# Mutating a minibinder against an Asgard oxidoreductase domain

The target is a pyruvate/ketoisovalerate oxidoreductase catalytic domain-containing protein from the Asgard group of archaea; the sequence here may be just one domain of it. Its binding site combines a β-strand, the faces of nearby helices and several loops.

Target sequence: MNSGKKEKTQTSIRFSGVGGMGVILSSIILGKAAIYDNKNAVQTQSYGAEQRGSKVKSDILISDLDDPSYPVFDKVDILVAFSQEAYDYYVTSTKKKSLLLINSDLIEKTSIKRNRFNISATSIAEELLSKKITNVVMLGALIKLSKIVSRESILKAIVESVPKSYVDVNVKAFERGYDFFQDN

Starting minibinder, 66 residues: MSDDDKKRFRFRIYTVPEDKDIDDPKNLELYKVFEVPVKKPLEALKPYLDLPVQQLIIFKKLKPKN

Predicted starting complex, target first:
């Protein structure tokens, strides 16, 4: 039985790390991808509250609803943590079933094991000779694990969101993250 | 078929003063509303991403009109 809007959900995602890790850009790219998938999004950024080198977060609610709820980010459905400090600070703001995706190159100590996925995103970015693409590696893994938006839509959003000269390396970064976890 | 060429979406940008909680909707101040074709949304947003304030951005896909 399909009654249309009753099957649709809203999903909250928190990206967090330190300044310079592409936290805010990650949520903007994801919001654009949601639009390509005929969804709505609400994105927040606390950019002005953080100094360079301090914690940064950006939250996005992806919604099938025509009038999405105002995002209340007490607990998120998905935490994408880029650094140890961000993990330690935000892991308590997750639900029992939340997906935890962490950058294992910078996060060694974890308190929650269930539904946690580790990816060496910094090492992967360094193999591609650019530390600035770590966020796109994380996006690849996020899409593989969550399927919150289609692979086609997020790749389109990435290509349109980065400088033309960096398109190829960002696509490779996404593919490395996407292919990091195997389904079979 | 050119549905993607006709698709637009609306950005609705609110700002929040630095000393206020962005998670409290009473603190939102409407800053800008604009509509763009689907293919250029980040370029349209770029002037607003560097503002020295907290922001909430609503991405709403608009239905095509005939």
């Amino acid at each position: 039985m399909n009654s249309g809007k009753k099957e649709k959900t809203q999903t909250s995602i928190r990206f967090s790390g330190v300044g310079g890790m592409g936290v805010i850009l990650s949520s903007i790219i994801l919001g654009k991808a949601a639009i390509y998938d005929n969804k709505n999004a609400v994105q927040t950024q606390s950019y002005g509250a953080e100094q360079r080198g301090s914690k940064v977060k950006s939250d996005i609610l992806i919604s099938d609803l025509d009038d999405p709820s105002y995002p209340v980010f007490d607990k998120v459905d998905i935490l994408v943590a880029f650094s140890q400090e961000a993990y330690d600070y935000y892991v308590t703001s997750t639900k029992k079933k939340s997906l935890l995706l962490i950058n294992s190159d910078l996060i060694e100590k974890t308190s929650i094991k269930r539904n946690r996925f580790n990816i060496s995103a910094t090492s992967i970015a360094e193999e591609l000779l650019s530390k600035k693409i770590t966020n796109v590696v994380m996006l690849g893994a996020l899409i593989k694990l969550s399927k919150i938006v289609s692979r086609e839509s997020i790749l389109k959003a990435i290509v349109e969101s980065v400088p033309k000269s960096y398109v190829d390396v960002n696509v490779k970064a996404f593919e490395r993250g996407y292919d990091f976890f195997q389904d079979n | 078929m050119s549905d993607d060429d006709k698709k637009r979406f609306r950005f609705r940008i609110y700002t929040v003063p630095e000393d206020k909680d962005i998670d409290d909707p009473k603190n939102l101040e409407l800053y800008k509303v604009f509509e763009v074709p689907v293919k250029k949304p980040l370029e349209a947003l770029k002037p607003y991403l560097d503002l020295p304030v907290q922001q909430l951005i609503i991405f709403k896909k608009l239905k095509p009109k005939n």

All structures and binding effects here are computed, and none has been measured. Each variant is compared with the reference, the best design up to that point. Mutations are always in the binder, and target residues are identified as such.

## 1. K61F

Q: K61, on the binder's third strand, lies against target I35 and N38 and hydrogen bonds to N38, while its backbone bonds to target N40. Does K61F sacrifice predicted binding strength?

A: No, predicted strength is preserved, and the starting design remains the reference. The binder shifts, placing F61 against target G31, I35 and A41, with a backbone bond to A41. Binder I22, P25 and P41 lose contacts, so gains and losses may cancel.

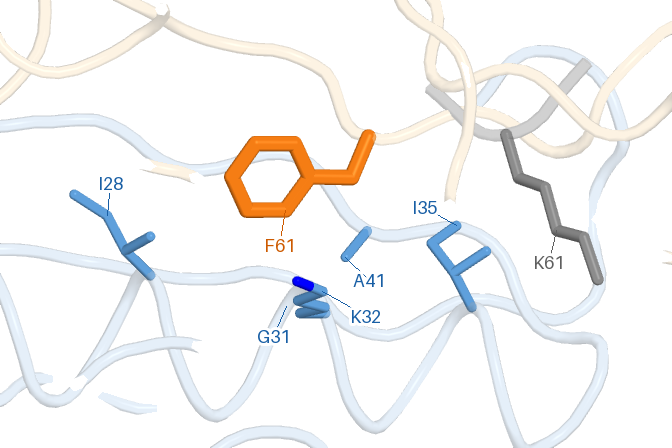
K61F near target G31, I35 and A41, with the old binder laid onto the new pose, the old side chain gray, the new one orange and target residues blue. Dashes in these pictures mark polar contacts in a single prediction; the description keeps to bonds found in a majority of the models.

## 2. K61H

Q: K61H puts an imidazole ring in place of the same lysine, beside target I35, N38 and N40. In which direction do you predict affinity shifts?

A: Neither direction; predicted affinity is about the same, and K61 stays. H61 touches target N38, hydrogen bonds to its backbone and keeps the bond to target N40. Histidine seems to do much of the lysine's job.

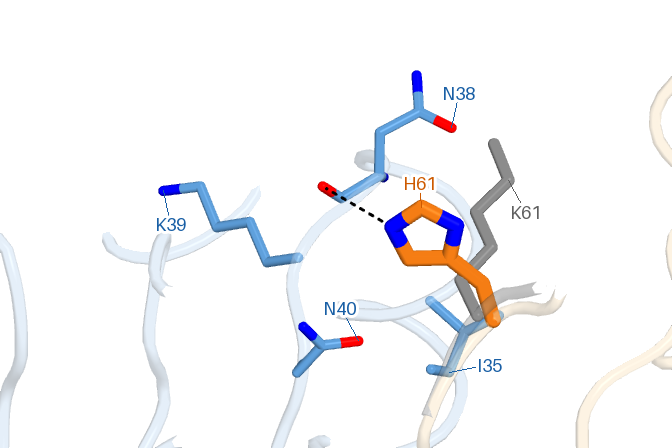
K61H beside target I35, N38, K39 and N40.

## 3. F9V

Q: F9, on the binder's first strand, rests on I35 in a target helix. What's the predicted binding outcome of F9V?

A: An improvement in the model, so F9V joins the reference. V9 still meets target I35. Binder K7, L45 and Q54 gain contacts with target Y36, I28 and S46 respectively, although K61 loses its hydrogen bond to target N38. Valine suits strands, and its smaller size may let the surrounding surfaces settle together.

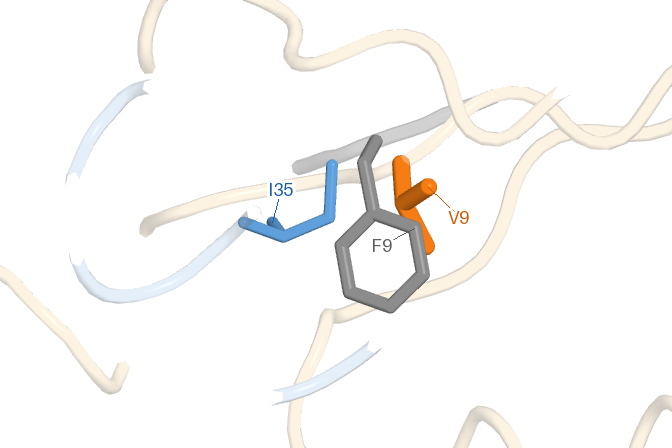
F9V next to target I35.

## 4. F59L

Q: F59, on the third strand, sits against target I28, G31, I35 and A41, and pairs its backbone with A41. Can you tell whether F59L improves or worsens predicted binding?

A: It worsens predicted binding, and F59 is retained. The model cannot place this variant reliably, so no contacts explain the result. Leucine is also hydrophobic, but may fit here less well than a flat ring.

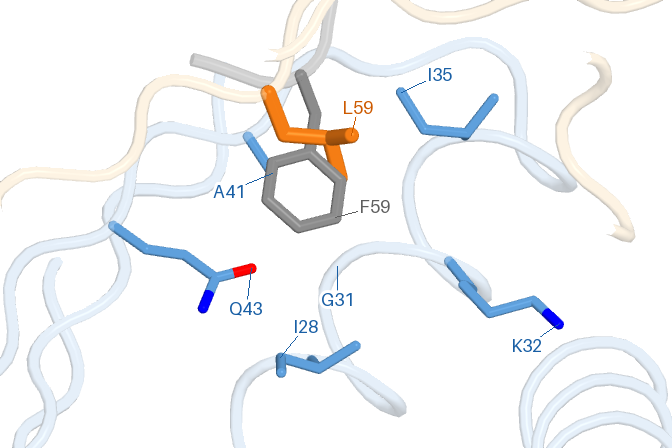
F59L with target I28, G31, I35 and A41.

## 5. K60Q

Q: K60, on the third strand, forms a salt bridge with target D67 and hydrogen bonds to the backbone of target D66. Does K60Q sacrifice modelled binding strength?

A: No, modelled strength holds, and the reference is unchanged. Q60 only grazes the target, and binder L49 loses a backbone bond to target Q45. The salt bridge apparently adds little, as is common for charge pairs exposed to water.

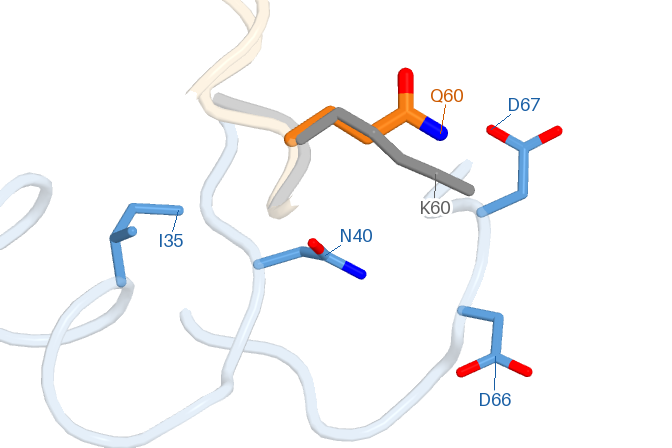
K60Q near target N40, D66 and D67.

## 6. D23N

Q: D23, in a binder loop, makes only faint contact with target Y70 and F73. Predict the direction in which D23N shifts affinity.

A: Upward; affinity is expected to rise, and D23N is carried forward. N23 rests on target V72 and hydrogen bonds to the backbone of target F73. Unlike a charged aspartate side chain, an amide can donate a hydrogen bond, which may secure this loop. Other contacts are traded, including a salt bridge gained from binder K61 to target D66 and one lost from binder D4 to target K156.

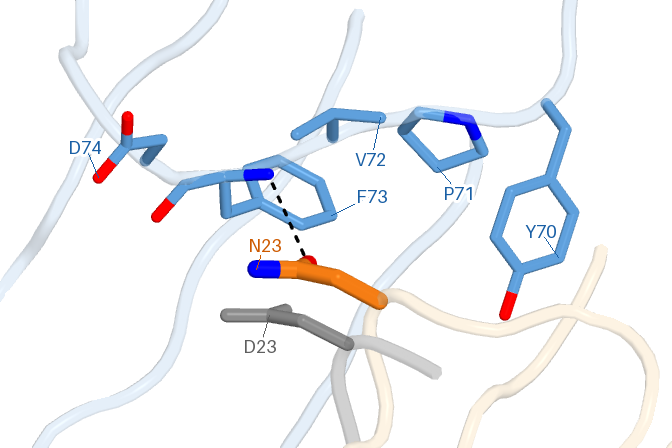
D23N alongside target Y70, V72, F73 and D74.

## 7. F59H

Q: F59H puts a smaller, polar ring where phenylalanine meets target I28, G31, I35 and A41. What's the computed binding outcome?

A: A predicted improvement, and F59H enters the reference. H59 gives up target I28 and G31 but keeps I35, A41 and the backbone pairing. It also touches and hydrogen bonds to target Q43, while binder Q55 gains a bond to target Q45. Histidine probably works by keeping a flat ring and adding a polar partner for target Q43; leucine offers neither.

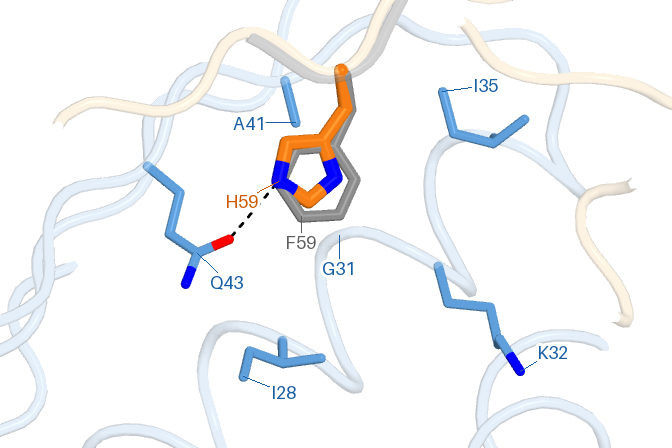
F59H among target I28, I35, A41 and Q43.

## 8. K61T

Q: Binder K61 now lies along target I35, N38, K39 and N40, with hydrogen bonds to N40 and the backbone of N38. Is K61T expected to improve or worsen binding?

A: It worsens predicted binding greatly, so lysine stays. T61 keeps the bond to target N40 and bonds to the backbone of target K39, but the packing is gone. Short, branched threonine may lack the reach of lysine, phenylalanine and histidine, though the two rings were tried in an earlier reference.

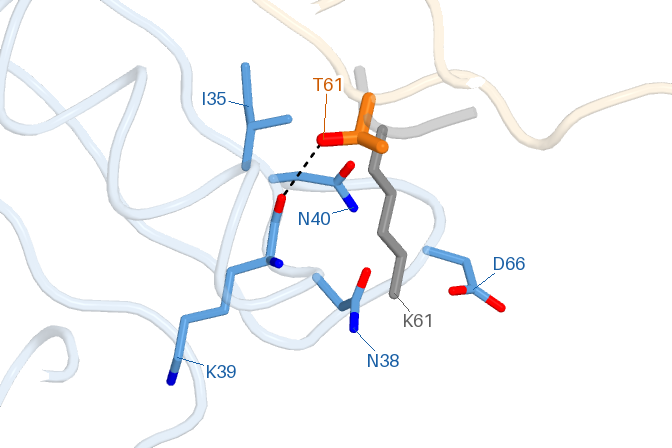
K61T with target I35, N38, K39 and N40.

## 9. P41S

Q: P41, in the binder's helix, has no consistent contact with the target. Does P41S cost any predicted binding strength?

A: No, predicted strength improves, and this variant becomes the reference. S41 leans on target K32, although binder Q55 loses a hydrogen bond to target Q45. Removing the rigid proline ring may let this part of the helix sit better against the target.

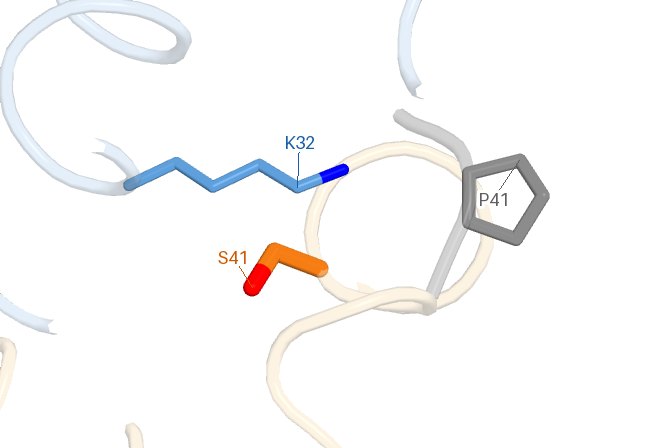
P41S beside target K32, with the old binder laid onto the new pose.

## 10. E18P

Q: E18, in a binder loop, just brushes target Y47. Predict which way E18P moves affinity.

A: Neither way; computed affinity is essentially level, and E18 stays. P18 settles against target Y47, as proline often does with aromatic rings, but the added contact seems too minor to matter.

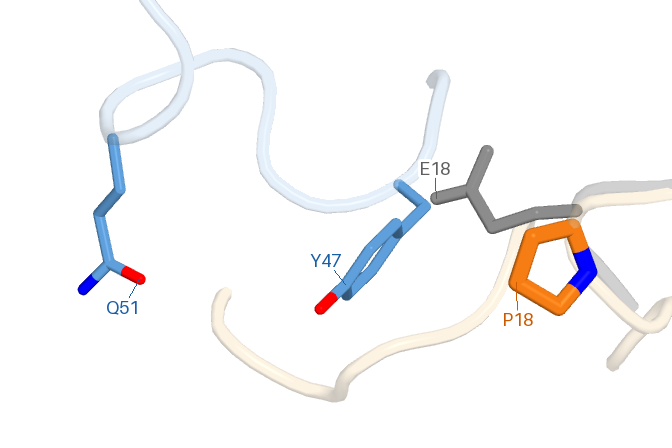
E18P near target Y47 and Q51.

## 11. S41A

Q: S41, in the binder's helix, touches target K32. What's the modelled outcome of S41A, which removes its hydroxyl?

A: A reduction in predicted binding, so serine is kept. A41 of the binder still touches target K32, but the backbone of binder K39 loses its hydrogen bond to that residue. Proline removal is therefore probably only part of serine's advantage. Its hydroxyl may help shape the turn leading into the helix.

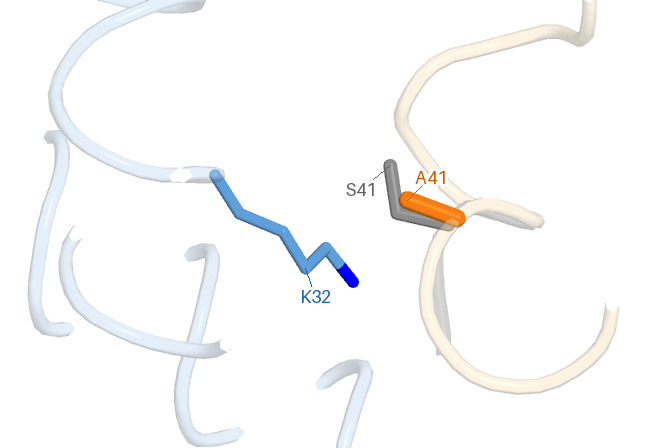
S41A next to target K32.

## 12. D4Y

Q: D4, in the binder's N-terminal loop, contacts target Y36 and K156 and sits near the like charge of target E152. Can you tell whether D4Y helps or harms predicted binding?

A: Neither; it looks neutral in the model and is not adopted. Y4 keeps both contacts, removes the charge conflict and hydrogen bonds to target E152 and S153. Binder K39, however, loses its backbone bond to target K32. That loss, or the cost of ordering a flexible terminus, may offset the gains.

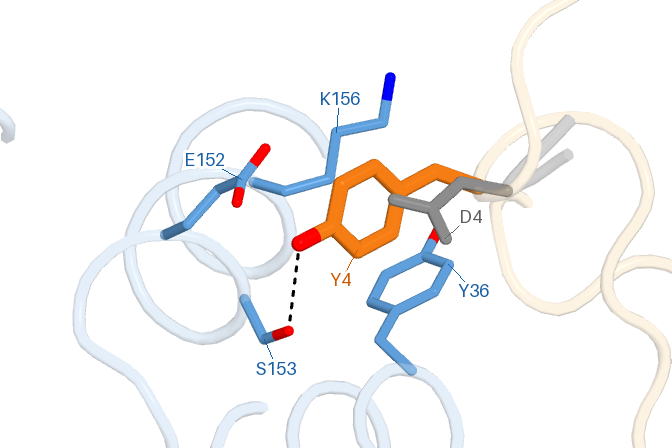
D4Y among target Y36, E152, S153 and K156.

## 13. L56N

Q: L56, on the third strand, nestles against target V42, T44 and Y70. Does L56N sacrifice predicted binding strength?

A: Yes, predicted strength falls sharply, and leucine is retained. N56 touches target T44 and hydrogen bonds to target Y70, but loses the packing against V42 and Y70. Binder N23 also loses its bond to target F73, and binder H59 trades packing against target Q43 for G31. A polar amide is probably poor cover for this largely nonpolar patch.

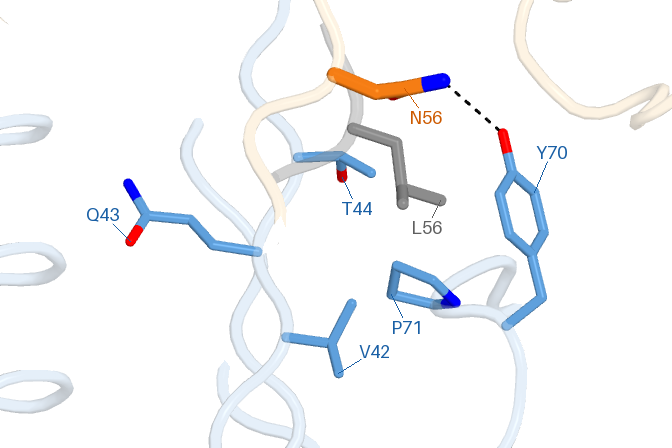
L56N with target V42, T44 and Y70.

## 14. P47K

Q: P47, in the binder's helix, makes no lasting contact with the target. Predict the direction in which P47K shifts affinity.

A: Neither direction; predicted affinity hardly moves, and the reference stands. K47 likewise finds no steady partner. Binder Q55 gains contacts with target Q45 while binder L49 loses target I28, changes that may balance.

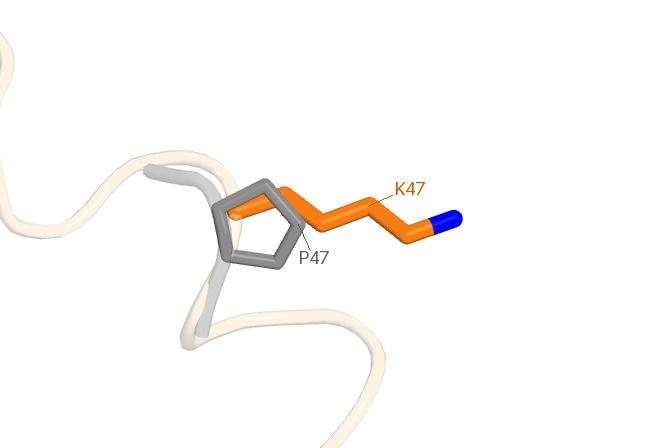
P47K, with no target residue close enough to be drawn.

## 15. K60H

Q: Binder K60 reaches from the third strand to target D67 and the backbone of target D66. What's the predicted binding outcome of K60H?

A: A reduction in the model, so K60 stays. H60 takes up the contacts with target I35, A41 and Q43 seen for H59, and binder L56 pairs with target Q45, suggesting that the strand slips by one residue. Binder N23 loses its hold on target V72 and F73. Since glutamine is tolerated here, this rearrangement is a likelier cause than the missing salt bridge.

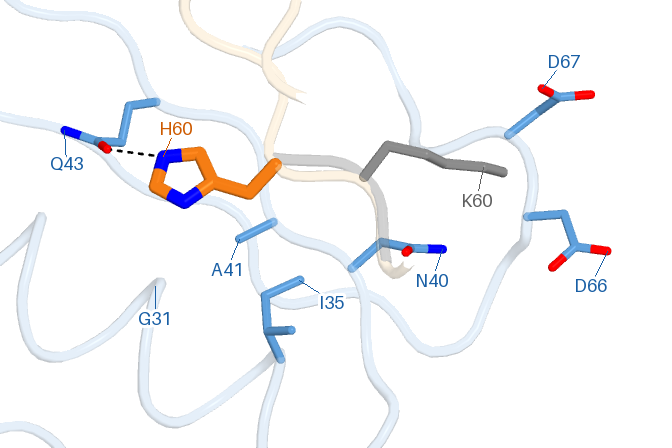
K60H with target I35, A41, Q43, D66 and D67.

## What this target wants from a binder

The best design carries F9V, D23N, F59H and P41S. It is predicted to bind far better than the start, and its interface is modelled with confidence.

Final sequence: MSDDDKKRVRFRIYTVPEDKDINDPKNLELYKVFEVPVKKSLEALKPYLDLPVQQLIIHKKLKPKN

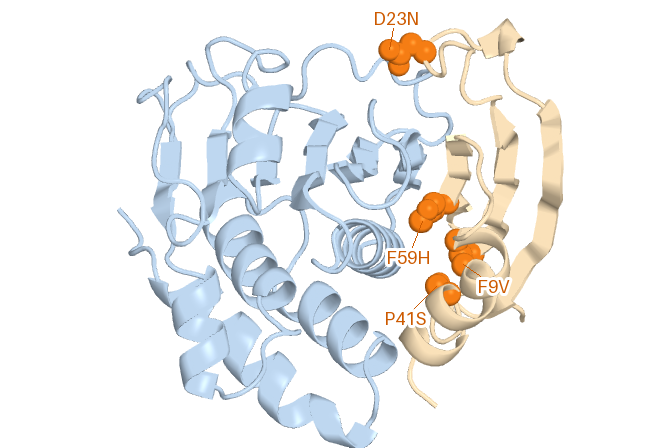
The whole final complex, with the target pale blue, the binder pale orange and side chains that differ from the start as orange spheres.

The predictions favor a binder that pairs with the target's strand, joining the backbones of binder residues 55, 57 and 59 to target Q45, Q43 and A41. Along the binder's strand, they favor hydrophobic leucine at 56, a flat ring at 59 that can hydrogen bond to target Q43, and a side chain at 61 large enough to reach target I35 or N38. A positive charge at 60 appears optional.

Around that core, they favor compact valine at 9 against target I35, asparagine at 23 for the backbone of target F73, and serine at 41 beside target K32. Binder L42, L45 and L49 cover target I28, though no variant tests them.

The mutations most to avoid in these models are L56N and K61T, followed by F59L, S41A and K60H. Extra contacts at binder positions 4 and 18 bring no clear predicted gain, so preserving the strand's packing and alignment appears to matter more than adding contacts there.